# A nanobody against a bacterial lipoyl-binding domain

The surface this nanobody covers is a patch of strands and loops on a bacterial lipoyl-binding domain-containing protein, where acidic side chains surround exposed valines and a leucine, with a lysine nearby. Every structure and binding effect described here is computed, not measured.

Target: MRHPITYEQTGGEGGDAAVAEWLVKVGDEVSQGQAVVEVDVDKVITEIAAPETGLLVQIDIEVDEPVLPGQVLGYIESEN

Starting nanobody: QVQLQESGGGLVQAGGSLRLSCVASGRISSDFNFVWFRQAPGKERKFVAAIYGGKTYYAESVKGRFTISRDNAKNTVHLQMNSLKPEDTAVYYCHSGENGYVEDYWGKGTQVTVSS

Computed backbone of the complex, before any changes:
Amino acid sequence: MRHPITYEQTGGEGGDAAVAEWLVKVGDEVSQGQAVVEVDVDKVITEIAAPETGLLVQIDIEVDEPVLPGQVLGYIESEN
Amino acid sequence: QVQLQESGGGLVQAGGSLRLSCVASGRISSDFNFVWFRQAPGKERKFVAAIYGGKTYYAESVKGRFTISRDNAKNTVHLQMNSLKPEDTAVYYCHSGENGYVEDYWGKGTQVTVSS
């Protein structure tokens, strides 16, 4: 089952956001709650956690690319 | 350093089967994952199936039709593709990397064409 890694909207801030660093690569096994990507929001680093345990199978937003609230950053595939 | 070579692609009628192989050479261990991706012309590369740590993973679109397996003695990963559909037409790529390491490796791809 495929699970999106989503950049959650932080409300009222109008600041720019971009991916700062992927902490894992495609093919890596990750655990639910594990930090997988860092997003820079107006010079503040925010960690985004894996929503499920599984394998990182897709990165949609690369380092230094802008990201919008609600946008999917990548996907995790759970074992089924 | 790891090198990956895919084989087994070709032209097949819908409902048919193909078996892809990915042979790995170089520094390979059980800590390496193997992932099949596919890319149709003009589209993004998409996940198909993976094998790592005794676990297998499948995209919903291929579950029940495709089976991934690994032969550690030959450093080879297979993708058995049954009940093929025209929408399975794509270049299939083998990908591998070691969990926790930056380096990853890609094969050159093998073309699969499914005619209706």

Numbering is sequential along each chain, without an antibody scheme. Mutated residues belong to the nanobody, and the residues they contact belong to the target. Each candidate is made from and compared with the incumbent, the best design so far.

## 1. K55T and H95R

K55 in CDR2 forms a salt bridge with E29 and lies against E79, while H95 in CDR3 rests on V26. What do threonine and arginine do here?

Result: Computed binding goes down sharply, and no reliable pose emerges. Burying arginine's charge against valine may be costly, but the mutations cannot be separated.

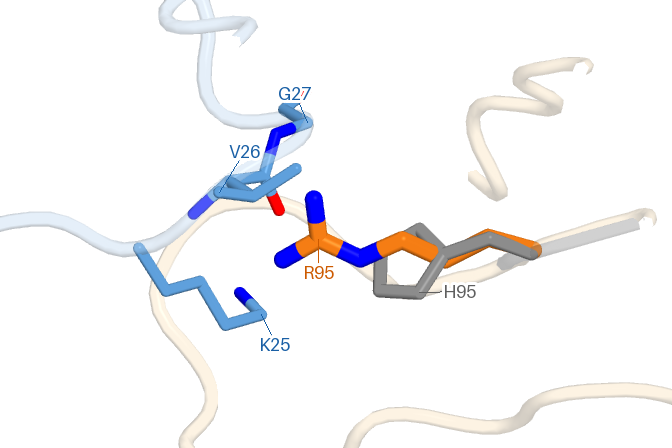
H95R, overlaid on the earlier pose near K25, V26 and G27, with the old side chain gray, the new one orange and target residues blue. Each close-up shows one of several predicted models, with close polar atoms joined by dashes; the description keeps to bonds found in a majority of the models.

## 2. Y52F and T56I

In CDR2, Y52 leans on E29 and T56 grazes E79. What follows when both lose their hydroxyls?

Result: Predicted affinity decreases, and the docking becomes uncertain. Greasier side chains may suit these acidic neighbors poorly.

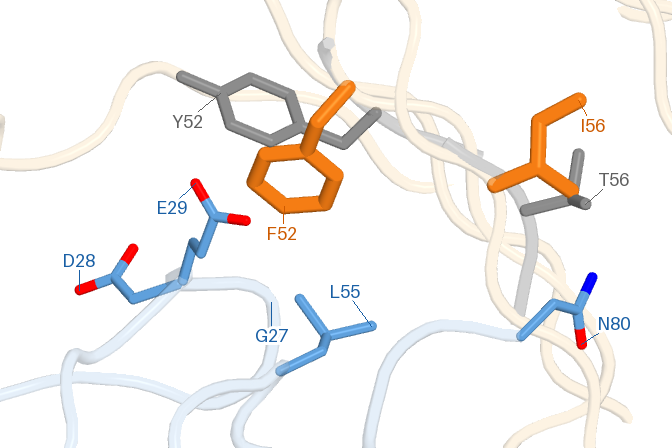
Y52F and T56I near target residues G27, D28, E29, L55 and N80.

## 3. K55Y and N99S

K55 pairs with E29, while N99 in CDR3 touches D28 and hydrogen-bonds to the E29 backbone. How do tyrosine and serine fare?

Result: The candidate is much less likely to bind, by the model, and has no dependable pose. Losing the charge pair or asparagine's reach could be responsible.

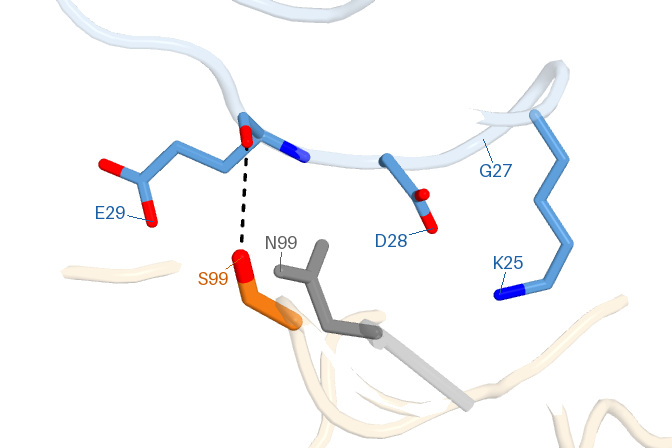
N99S near target residues K25, G27, D28 and E29.

## 4. E98Y

E98 in CDR3 hydrogen-bonds to K25 through its own backbone. Does its side chain matter?

Result: The mutation is predicted to be damaging, leaving the pose unresolved. Glutamate may support the loop's shape or complement the nearby lysine.

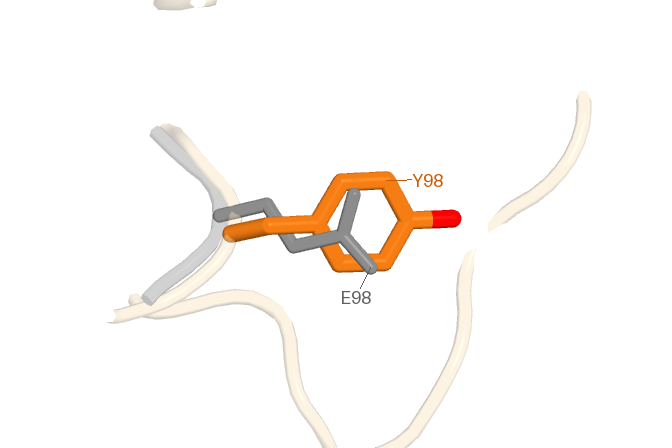
E98Y, with no target residue close enough to draw.

## 5. V102K

V102 in CDR3 only brushes K25. What does a long, positive side chain do here?

Result: Predicted affinity increases, and the candidate becomes the incumbent. K102 forms a salt bridge with E21, the likely source of the gain.

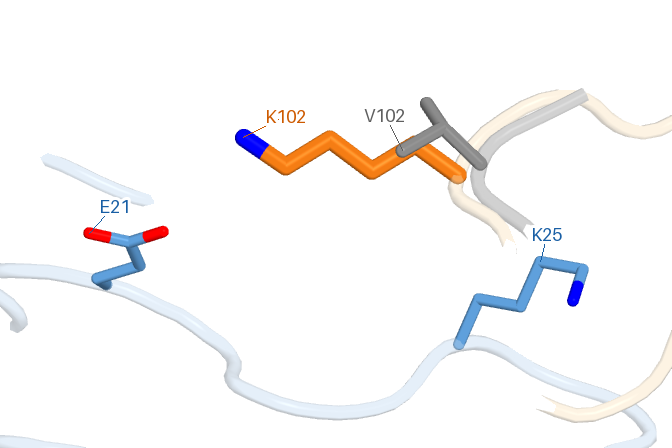
V102K near target residues E21 and K25.

## 6. H95F

H95 sits against V26. How does a larger, nonpolar ring compare?

Result: This is expected to be a far weaker binder. F95 touches both V26 and G27, so lost contact is not the explanation. The site may need histidine's smaller size or polarity.

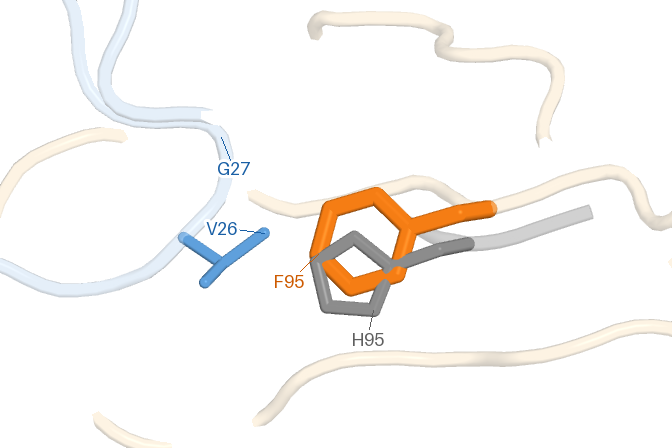
H95F near target residues V26 and G27.

## 7. V35T and Y101R

V35 in CDR1 lightly touches G27 and L55, and the backbone of Y101 in CDR3 bonds to K25. What do threonine and arginine bring?

Result: Computed binding goes up, and the incumbent takes both mutations. Their own contacts are unchanged, but nanobody N33 gains a hydrogen bond to D28, and nanobody F47 and A50 settle against L55. Nanobody E44 no longer sits close to the like-charged D60. Better seating may explain the gain, though neither mutation can be credited alone.

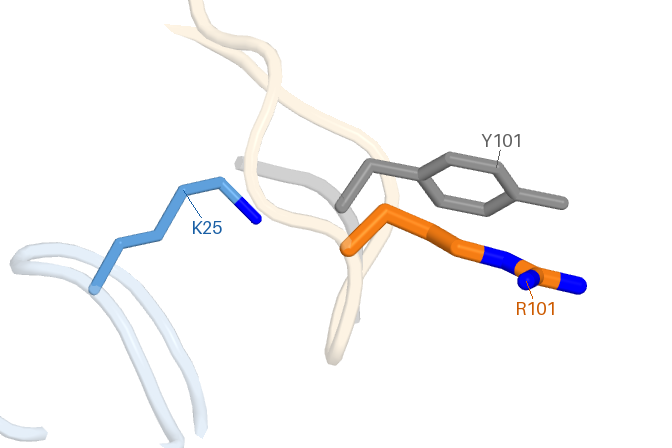
Y101R near target residue K25.

## 8. Y58D and N99F

Y58 in CDR2 skims E77, while N99 lies along D28 and E29, bonding to the latter's backbone. What happens with aspartate and phenylalanine?

Result: Predicted affinity decreases steeply. D58 and nanobody T56 gain hydrogen bonds to N80, but F99 only grazes K25 and D28. The N33 bond to D28 and the F47 and A50 packing on L55 disappear. The new bonds apparently cannot repay these losses.

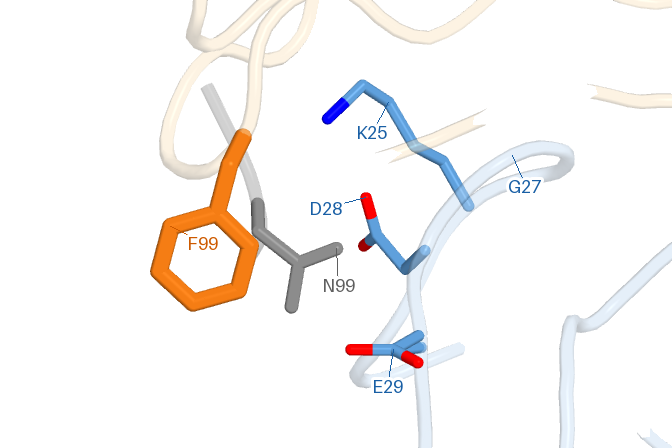
N99F near target residues K25, G27, D28 and E29.

## 9. Y52F and N99R

Y52 and N99 both contact E29. How do phenylalanine and arginine suit this acidic spot?

Result: The pair is predicted to be severely damaging. F52 still meets E29, but R99 finds no lasting partner. N33, F47 and A50 lose the same contacts as in candidate 8, and nanobody E44 nears D60 again. Positive charge seems unable to replace a well-placed amide, though Y52F may contribute.

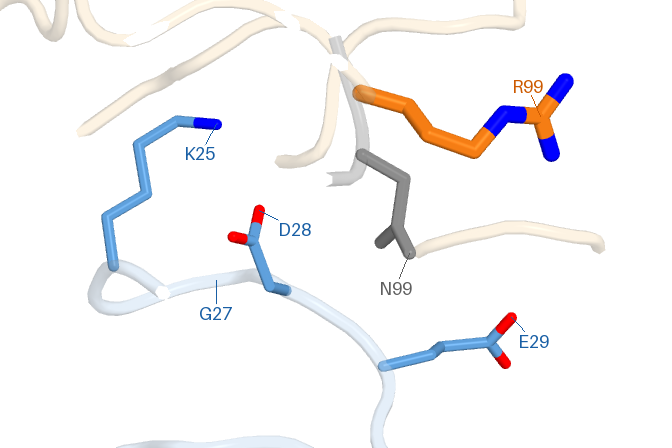
N99R near target residues K25, G27, D28 and E29.

## 10. Y52M

Y52 lays its ring against E29. Can flexible methionine stand in?

Result: Computed binding goes down. M52 keeps that contact, but nanobody N33 loses its G27 packing and D28 bond, A50 leaves L55, and E44 approaches D60. Methionine may keep bulk here without tyrosine's compensating polarity.

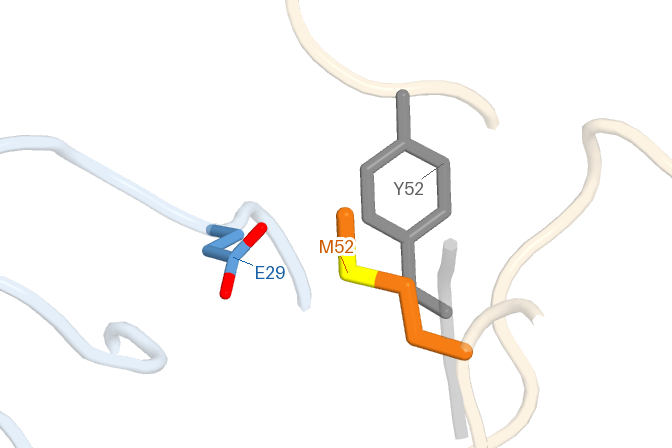
Y52M near target residue E29.

## 11. N33K and Y52W

N33 in CDR1 nestles against G27 and hydrogen-bonds to its backbone and to D28, while Y52 touches E29. What do larger side chains do?

Result: A much weaker binder is expected, with no trustworthy pose. Crowding at either position is plausible, as is the loss of asparagine's hydrogen bonds.

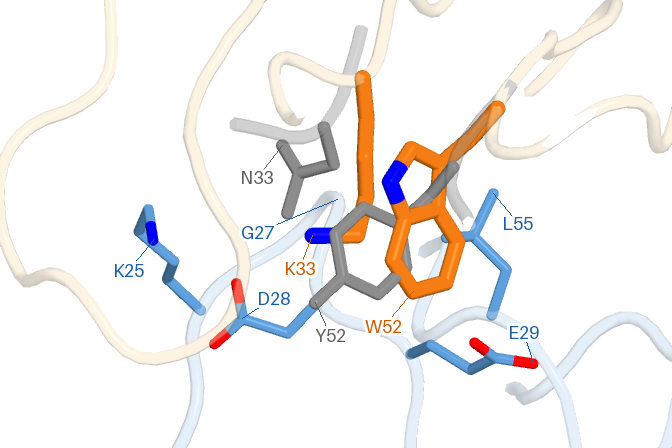
N33K and Y52W near target residues K25, G27, D28, E29 and L55.

## 12. D104G

D104 in CDR3 lies against K25. What happens without its side chain?

Result: Computed binding goes down dramatically, and the model cannot place the nanobody with confidence. Glycine removes a negative charge beside the lysine and may loosen the loop.

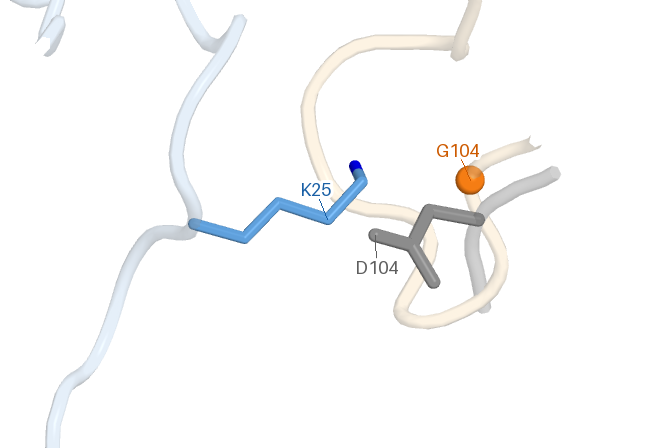
D104G near target residue K25.

## 13. E98D

E98 bonds to K25 through its backbone. Is a shorter acid equivalent?

Result: The model makes this candidate far less likely to bind. The backbone bond survives, but N33, F47 and A50 lose the contacts gained in candidate 7. Together with E98Y, this suggests that glutamate's particular shape helps position CDR3, beyond any role for charge.

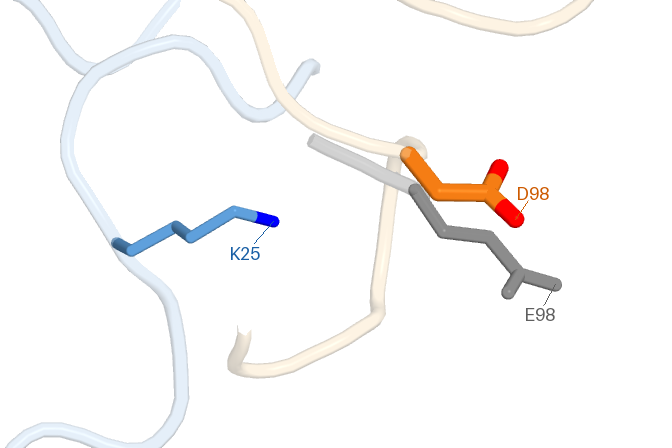
E98D near target residue K25.

## 14. Y57G and N99Y

Y57 in CDR2 hydrogen-bonds to E29 and covers G54, L55, E77, S78 and E79. N99 touches D28 and bonds to the E29 backbone. What follows from glycine at 57 and tyrosine at 99?

Result: Predicted affinity decreases greatly, and no convincing pose remains. Removing Y57's broad contact is a likely cause, but N99Y may share the blame.

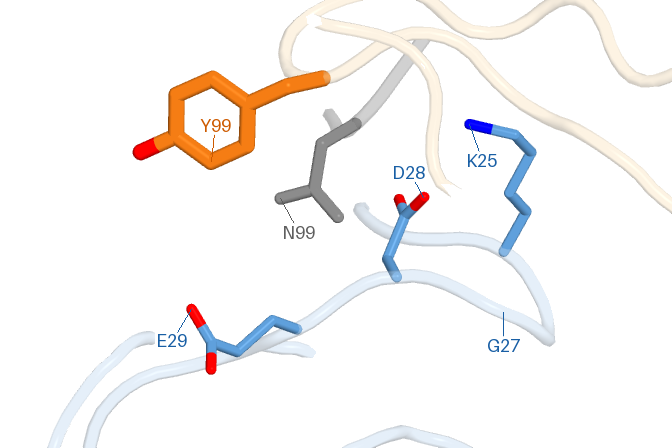
N99Y, overlaid on the earlier pose near target residues K25, G27, D28 and E29.

## 15. E103G

E103 in CDR3 makes only faint contact with K25. How does glycine compare?

Result: The candidate is expected to be a weaker binder. G103 still grazes K25, and nanobody Y58 now meets N80. These contacts do not explain the decline, which may reflect a floppier loop.

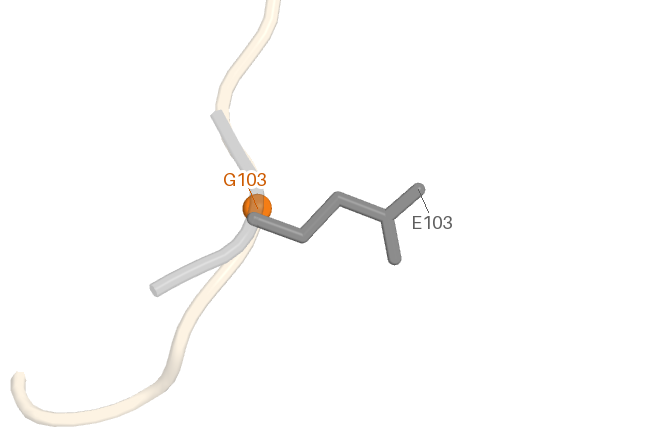
E103G, with no target residue close enough to draw.

## 16. Y57F and R101Y

Y57 donates a hydrogen bond to E29 amid broad packing, and R101 bonds to K25 through its backbone. What happens when 57 loses its hydroxyl and 101 returns to tyrosine?

Result: Together they are predicted to be highly damaging. F57 keeps the packing but cannot bond to E29, while Y101 keeps the K25 bond. The contacts that N33, F47 and A50 gained in candidate 7 vanish. The hydroxyl, the arginine or both probably matter.

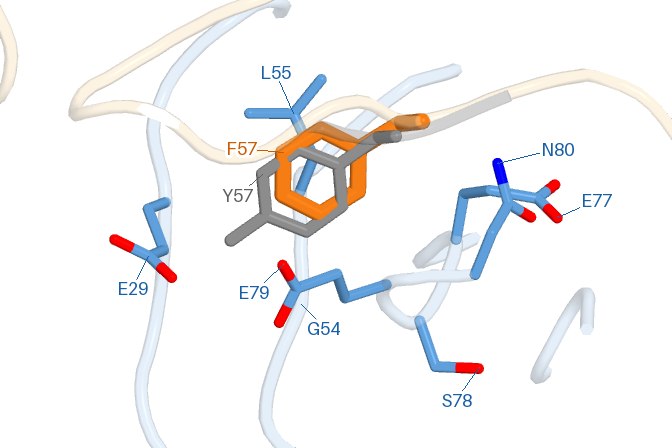
Y57F near target residues E29, G54, L55, E77, S78, E79 and N80.

## 17. Y52G

Y52 rests on E29. What does removing its whole side chain do?

Result: The mutation is predicted to be advantageous and joins the incumbent. G52 scarcely reaches E29. Nanobody K55 loses its E29 salt bridge, N33 loses its G27 packing and D28 bond, and E44 is near D60 again. These changes do not explain the gain, though glycine may relieve crowding or let CDR2 bend more comfortably.

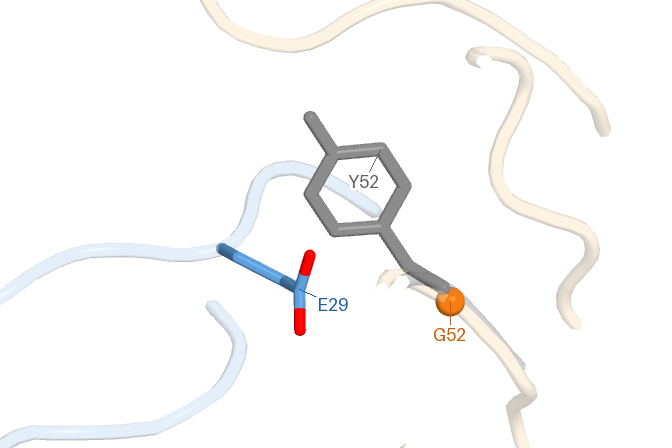
Y52G near target residue E29.

## The resulting design

Candidate 17 is the overall best, carrying V35T, Y52G, Y101R and V102K. It has a confidently modelled interface and is expected to be a far stronger binder than the starting nanobody.

Final nanobody: QVQLQESGGGLVQAGGSLRLSCVASGRISSDFNFTWFRQAPGKERKFVAAIGGGKTYYAESVKGRFTISRDNAKNTVHLQMNSLKPEDTAVYYCHSGENGRKEDYWGKGTQVTVSS

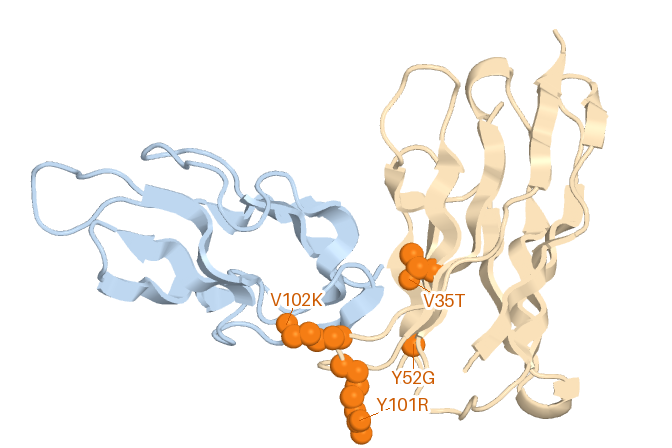
The whole final complex, with the target pale blue, the nanobody pale orange and side chains that differ from the start as orange spheres.

## What this target wants from a binder

The predictions favor hydrogen bonds along the target's K25 to E29 stretch. Nanobody N33 and N99 offer compact amides to the G27 and E29 backbones, while the nanobody backbone at 98, 100 and 101 bonds to K25 and D28. Next to these, aromatic side chains carry the packing: nanobody F37 on V26, F47 on L55, V57 and E77, and Y57 across L55 and its neighbors, with its hydroxyl on E29.

Computed binding also favors lysine at nanobody position 102 to reach the target's E21, glycine at 52, and T35 together with R101. The nanobody's H95, E98, E103 and D104 are best kept, as are N99 and K55, though these last two are only tested alongside other mutations.

The predictions argue against larger side chains at 95, methionine at 52, and stripping acids from CDR3 merely because the target is acidic. On this surface, positive charge seems to need careful placement, and added contacts alone do not guarantee higher predicted affinity.